Ranking antibody variants against mouse NFAT activation molecule 1

The target is this protein's Ig-like V-type domain: LPIMVSLANTDVFFSCRIEDFTRLQRDLPVKLFHTDIHGRRRWEKQINCQHRPGMENHTRDCMVKLSQANTSATGIYYFIVEGEETYQSDGVVILVR

The starting binder is an antibody Fv: VH: QVQLQESGPGLVKPSETLSLTCTVSGFAVWPADLHWVRQAPGKGLEWLGVIDYNEKTYYNTPFTSRLTISVDTSKNQFSLKLSSVTAADTAVYYCARFQFPRSDHWGQGTLVTVSS VL: EIVLTQSPDFQSVTPKEKVTITCRASQSVITALHWYQQKPDQSPKLLIKHASTLESGIPSRFSGSGSGTDFTLTINSLEAEDAATYYCQQRYSRRATFGQGTKLEIK

Backbone model:
């Protein structure tokens, strides 16, 4: 899992590219899920992602900004699309110190 | 490295409850869809059920009255209980995580024999 | 319930030959159809996902095709190590199902 370390009270940026030509409906919403480092549920929210222009028509780029993150933002973040099968990204580990 | 490992008694008496636990390492059980599949000796794969990341359960129809799947996120485990077992429930039981778009992850399987 | 019917149940094949296994679904599963290989005393191994996408690490002699109700797994130029039982699986429904299996043996 990629791990990102950040200082408290700074903006944290991370991203995910969703590549799905065969299963993922291009208009289905993307949800961002946050857990603590032990995997316990913290929150979830829908996010907006942009379709990548050009030759890779079935790719969405999701960019997340955590404004002025404090230590409560520490944890794992997953990108999920709820289609016929649930798409789930690898987790991104954010450590705010 | 993602690993799933089944555990539980290998021998269960008829009419009792078969109880198995799947311990997950290398990822958190939430948010994951977690499945149980079994295979009777010499037979094909039989899907039993799933607990989704919202903790909703879906069971294969013949098992709806006997099967309970649950998750304990604090222990990174999920479990299967199958009540009122008979010899027909003798099988290798697999836990699995089907993660689109990546590889599946399967446990190694555990044989449960139902015998008096 | 979505029933998956494979054909054939059993096939004895010569190395280097092309093998075709079919899977028919009782209703459309679009492309939510997956193929597994299982050798004795092993867990199933994913070969093809979403009808036609080759899983990482699987030899290119394996391919899949189809959509809707009719699906095909093809092994071009069979190798001895491909002797196994093959299953299709649908996950279009939350209640997944498997085909009955196709056993391949080497002549």
């Amino acid at each position: 899992l990629p791990i990102m370390v950040s200082l408290a009270n700074t903006d944290v940026f991370f991203s995910c590219r969703i590549e799905d030509f065969t299963r993922l409906q291009r208009d289905l919403p993307v949800k961002l899920f946050h857990t603590d480092i032990h995997g316990r549920r913290r929150w979830e929210k829908q996010i907006n992602c942009q379709h990548r222009p050009g030759m890779e028509n079935h790719t969405r780029d999701c960019m997340v900004k955590l404004s002025q993150a404090n230590t409560s933002a520490t944890g794992i973040y997953y990108f999920i699309v709820e289609g016929e099968e649930t798409y789930q990204s690898d987790g991104v580990v954010i450590l705010v110190r | 490295q993602v690993q799933l490992q089944e555990s539980g008694p290998g021998l269960v008496k008829p009419s009792e409850t078969l109880s198995l636990t799947c311990t997950v390492s290398g990822f958190a059980v939430w948010p994951a869809d977690l499945h149980w599949v079994r295979q009777a000796p010499g037979k094909g794969l039989e899907w039993l059920g799933v607990i989704d990341y919202n903790e909703k359960t879906y069971y294969n129809t013949p098992f709806t009255s006997r099967l309970t799947i649950s998750v304990d996120t604090s222990k990174n485990q999920f479990s299967l209980k199958l009540s009122s077992v008979t010899a027909a429930d003798t099988a290798v039981y697999y836990c699995a995580r089907f993660q689109f778009p990546r590889s599946d992850h399967w446990g190694q399987g555990t044989l449960v024999t139902v015998s008096s | 319930e979505i029933v998956l019917t494979q054909s054939p149940d059993f096939q004895s094949v010569t190395p280097k030959e092309k093998v075709t296994i079919t899977c028919r679904a009782s209703q459309s599963v679009i492309t939510a159809l997956h193929w597994y290989q299982q050798k004795p005393d092993q867990s199933p191994k994913l070969l093809i996902k979403h009808a036609s996408t080759l899983e990482s690490g699987i030899p290119s002699r394996f391919s899949g095709s189809g959509s809707g109700t009719d699906f095909t797994l093809t092994i071009n130029s069979l190798e001895a190590e491909d002797a196994a039982t093959y299953y299709c699986q649908q996950r279009y429904s939350r209640r997944a199902t498997f085909g009955q299996g196709t056993k391949l043996e080497i002549k």

The site includes a sheet surface bearing target F33, Y78 and I80, and an acid-rich stretch from E82 to D90. Binder residues are marked heavy-chain or light-chain and numbered sequentially along each chain; unmarked residues are the target's. Every structure and binding change here is a computational prediction rather than an observation.

The starting design is the current lead. Round one swaps Y to W at heavy-chain position 53 and A to Q at light-chain position 32. The tyrosine rests against F33, I80, E82 and T86 and hydrogen-bonds to E82; the alanine grazes R23. Is this a worse binder than the lead? Yes, it is predicted to bind worse. No reliable pose emerges, and neither swap can be singled out.

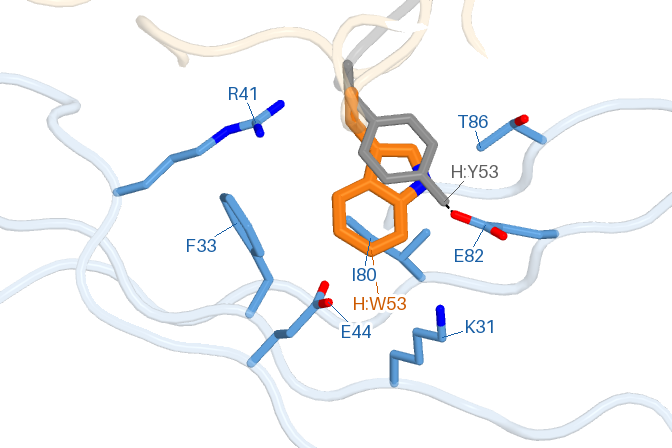
Heavy-chain Y53 (gray) becomes W (orange) beside target F33, I80 and E82 (blue). The close-ups each come from a single predicted structure, whose polar contacts are dashed; only those that persist from model to model count as bonds in the text.

Round two swaps A to S at heavy-chain position 32, which brushes Q88, and R to E at light-chain position 91, which forms a salt bridge with E85. In which direction does this push binding? Downward, in the model. The pose is uncertain, but repulsion between the new glutamate and E85 is a plausible cause.

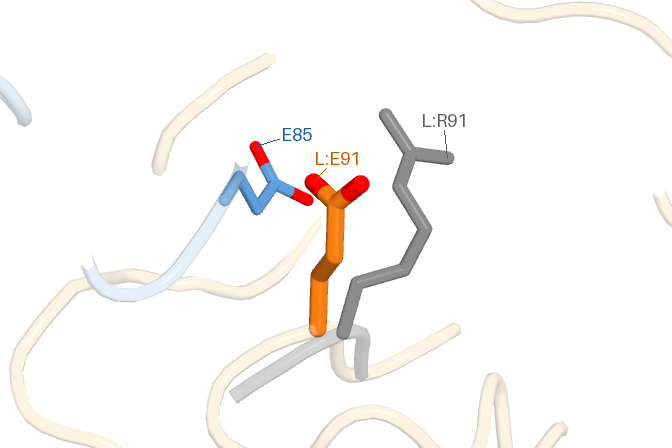
Light-chain R91 becomes E near target E85, overlaid on the earlier pose.

Round three swaps only Y to D at heavy-chain position 53, the ring against F33 and I80. Is binding lost? Yes, predicted binding declines. The model finds no dependable placement; aspartate probably covers too little hydrophobic surface and may repel E82.

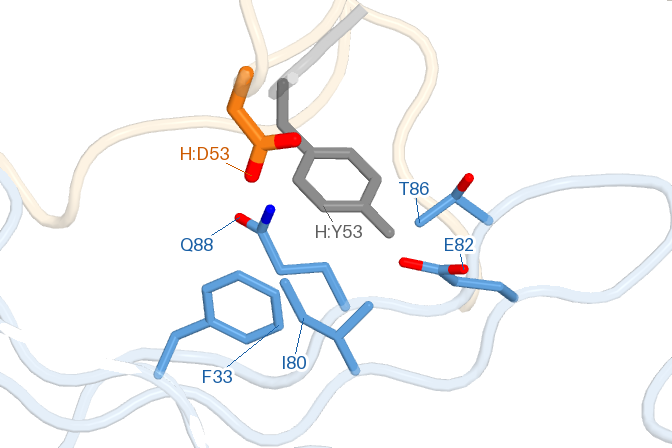
Heavy-chain Y53 becomes D near target F33, I80 and E82, overlaid on the earlier pose.

Round four swaps Y to N at that same position and W to M at heavy-chain position 30, which skims T35, G39 and Y78. How would you describe the impact on binding? Negative, the model suggests. Losing two aromatic side chains may cost packing, though there is no trustworthy pose to check.

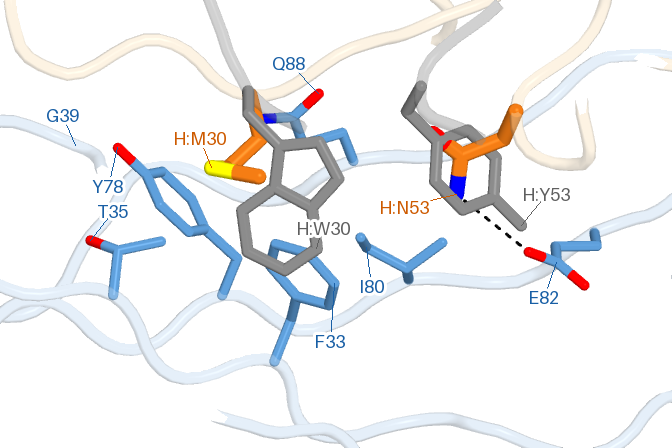
Heavy-chain Y53 becomes N and W30 becomes M near target F33, T35 and Y78.

Still from the starting design, round five swaps P to I at heavy-chain position 31 and I to G at light-chain position 30. The proline touches F33, Y78 and Q88, with a backbone hydrogen bond to Q88; the light-chain isoleucine has no lasting contact. Is this a worse binder? No, it is predicted to bind better, and becomes the current lead.

Heavy-chain I31 keeps F33, Y78 and the hydrogen bond, light-chain G30 grazes E84, and heavy-chain Y53 leaves T86. These contacts do not readily explain the gain.

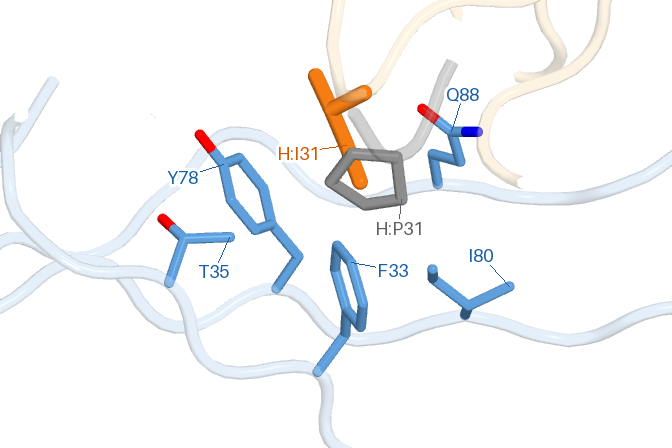
Heavy-chain P31 becomes I beside target F33, Y78 and Q88.

Round six swaps Y to K at light-chain position 92, which leans on E84. Which way does binding move? Upward, by prediction, so the swap stays. The lysine only brushes E84, but its positive charge may suit this acidic loop. Elsewhere, heavy-chain W30 gains a hydrogen bond to T35 and contact with I76.

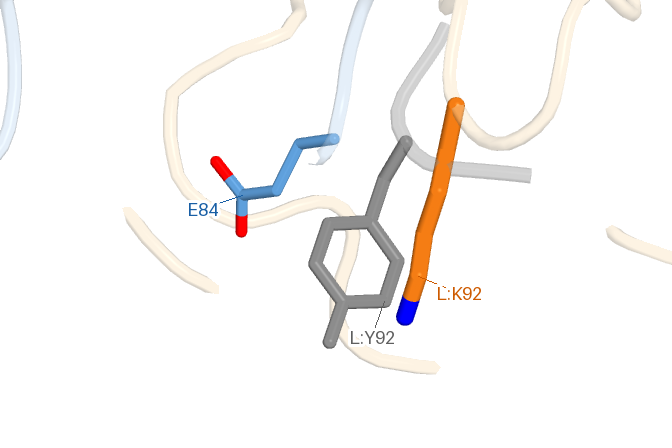
Light-chain Y92 becomes K beside target E84.

Round seven swaps R to Y at heavy-chain position 102, salt-bridged to D90, and R to K at light-chain position 94, salt-bridged to E82 and hydrogen-bonded to T86. Is binding lost? No, the model shows a gain, and both swaps carry forward.

The lysine preserves both interactions, while the tyrosine trades D90 for a hydrogen bond to Y87. A backbone hydrogen bond to Q88 passes from heavy-chain I31 to heavy-chain D33. A better fit along this strand may be responsible, though neither swap is tested alone.

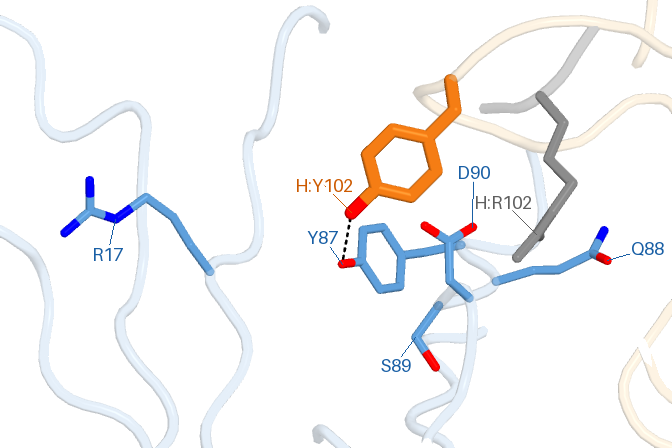
Heavy-chain R102 becomes Y near target Y87, Q88 and D90.

Round eight swaps W to F at heavy-chain position 30 and I to A at heavy-chain position 31. The tryptophan bonds to T35 and nestles against I37, H38, G39 and I76; the isoleucine touches Y78. What is the impact on binding? Strongly negative, as modelled, so the lead stands.

Phenylalanine, lacking the ring NH, loses the T35 bond along with the I37 contact, while alanine still reaches Y78. Heavy-chain D33 and R97 also release Q88, suggesting that the smaller pair unsettles neighboring contacts.

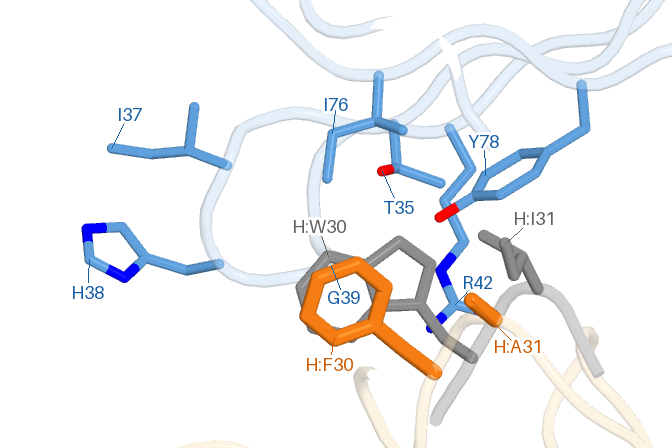
Heavy-chain W30 becomes F and I31 becomes A near target T35, I37 and Y78.

Round nine swaps P to R at heavy-chain position 101, which sits against F21 and Y87. Is this a worse binder than the current lead? Yes, it is predicted to be far worse, and no convincing pose emerges. Proline probably shapes the loop and fits these aromatic rings as a long, charged side chain cannot.

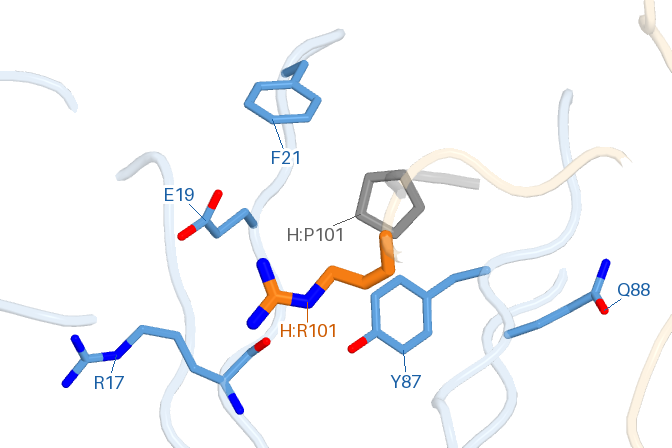
Heavy-chain P101 becomes R near target F21 and Y87, overlaid on the earlier pose.

Round ten swaps R to S at heavy-chain position 97, which hydrogen-bonds to Q88. In which direction does this push binding? Sharply downward, in the model, so arginine stays. Serine makes no stable target contact, heavy-chain D33 loses its Q88 bond, and heavy-chain W30 leaves I37 and H38. Although heavy-chain I31 regains its Q88 bond, arginine's reach appears to support the wider arrangement.

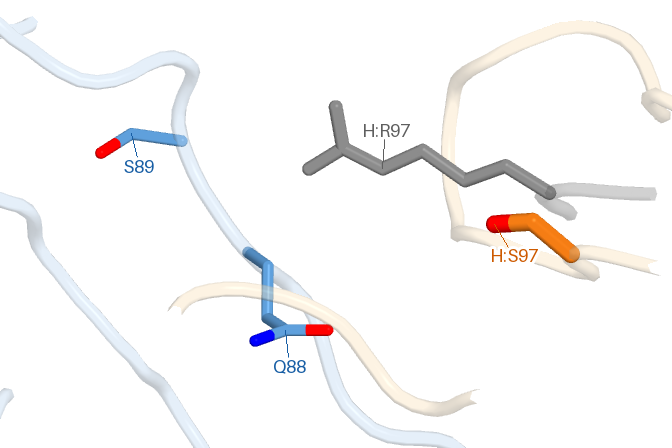
Heavy-chain R97 becomes S near target Q88 and S89.

Round eleven swaps A to F at heavy-chain position 28, which just reaches I76. Is binding lost? No, predicted binding improves, and this becomes the current lead. The ring settles against L1 and I76, probably covering hydrophobic surface that alanine leaves exposed.

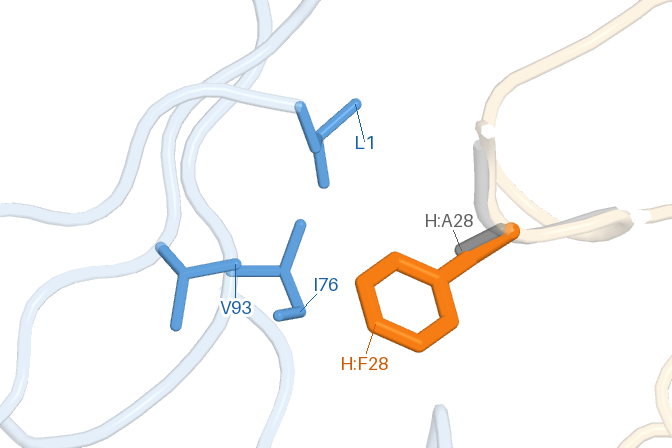
Heavy-chain A28 becomes F near target L1, I76 and V93.

Round twelve swaps F to Y at heavy-chain position 100 and Y to K at heavy-chain position 102. The phenylalanine contacts F21, E85, T86 and Y87 and pairs backbones with Q88; the outgoing tyrosine bonds to Y87. How would you describe the impact? Negligible, by prediction, and the lead is unchanged.

The new tyrosine hydrogen-bonds to D20, Q25 and the F21 backbone, while lysine exchanges Y87 for a D90 salt bridge. These polar contacts may only repay the cost of shedding water, or the swaps may offset each other.

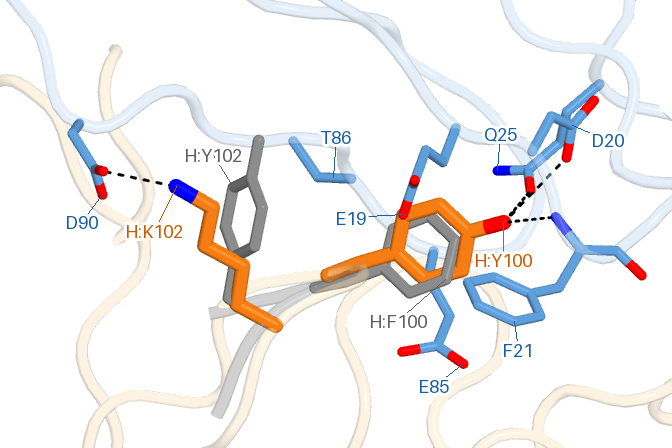
Heavy-chain F100 becomes Y and Y102 becomes K near target D20, Q25 and D90.

Round thirteen pairs F to Y at heavy-chain position 100 with Y to I at heavy-chain position 53, whose contacts include F33, I80 and hydrogen bonds to E82 and R41. Is this a worse binder? Yes, it is expected to bind worse than the lead.

The new tyrosine again bonds to D20 and F21. Isoleucine keeps F33 and I80 but neither hydrogen bond, and light-chain K94 loses its E82 salt bridge. The loosened hold on E82 is the likelier cause.

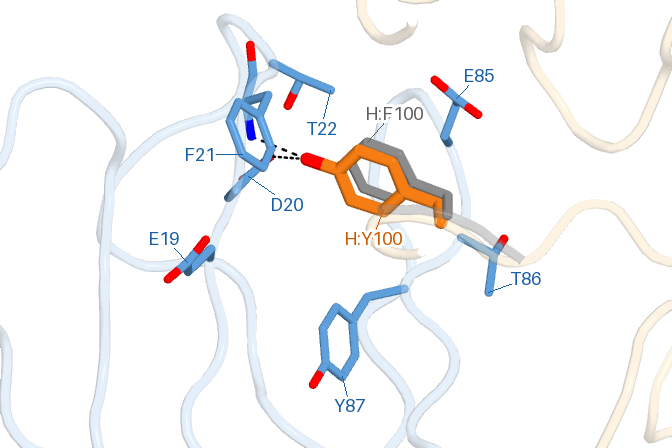
Heavy-chain F100 becomes Y near target D20, F21 and Y87.

Round fourteen swaps D to T at heavy-chain position 33, which lies against Q88 and makes a backbone hydrogen bond to it. Which way does binding move? Downward, as computed, so aspartate stays. Threonine and heavy-chain I31 both bond to Q88, but heavy-chain R97 and F98 stop doing so, apparently a poor exchange.

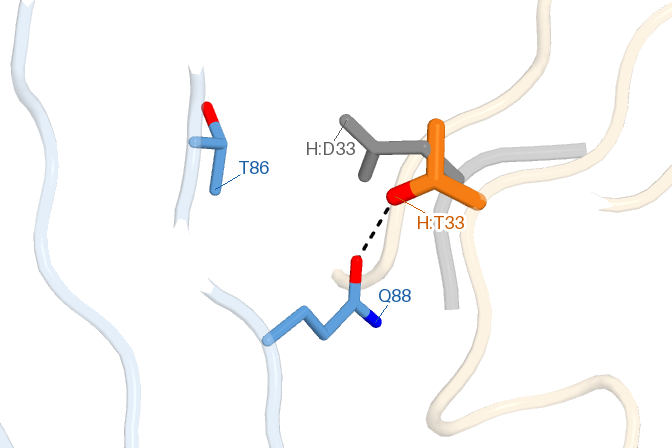
Heavy-chain D33 becomes T near target T86 and Q88.

Round fifteen swaps I to L at heavy-chain position 31, which rests on Y78. Is binding lost? Yes, predicted binding declines. Leucine adds L1 and I76, yet heavy-chain D33, F98 and Q99 each lose a contact with Q88. Its different branching may shift the loops around that residue.

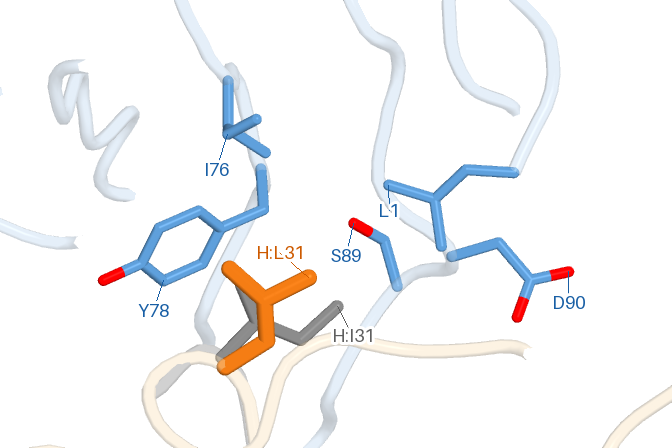
Heavy-chain I31 becomes L near target L1, I76 and Y78.

The best design overall comes from round eleven and is predicted to bind far better than the start. It carries heavy-chain F28, I31 and Y102 with light-chain G30, K92 and K94: VH: QVQLQESGPGLVKPSETLSLTCTVSGFFVWIADLHWVRQAPGKGLEWLGVIDYNEKTYYNTPFTSRLTISVDTSKNQFSLKLSSVTAADTAVYYCARFQFPYSDHWGQGTLVTVSS VL: EIVLTQSPDFQSVTPKEKVTITCRASQSVGTALHWYQQKPDQSPKLLIKHASTLESGIPSRFSGSGSGTDFTLTINSLEAEDAATYYCQQRKSKRATFGQGTKLEIK

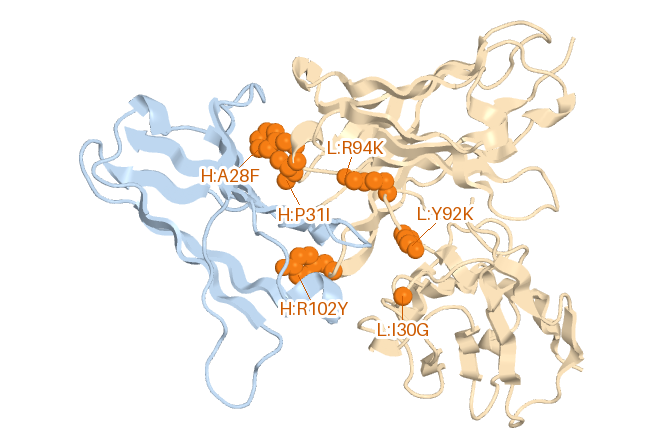
The final complex shows the target in pale blue and the binder in pale orange, with changed side chains as orange spheres.

What does this target want? The predictions favor heavy-chain aromatics on its hydrophobic surface: phenylalanine at 28 against L1 and I76, tryptophan at 30 bonding to T35, and tyrosine at 53 covering F33 and I80 while bonding to E82. They favor hydrogen bonds around Q88 from heavy-chain D33 and R97 through F100, flanked by heavy-chain I31 on Y78 and heavy-chain P101 and Y102 on Y87. Positive side chains at light-chain positions 91, 92 and 94 suit the acidic E85, E84 and E82.

The predictions discourage placing acids opposite that patch, replacing heavy-chain Y53, R97 or P101, or shrinking heavy-chain positions 30 and 31 together. Extra contacts do not seem to pay when they disturb the network around Q88.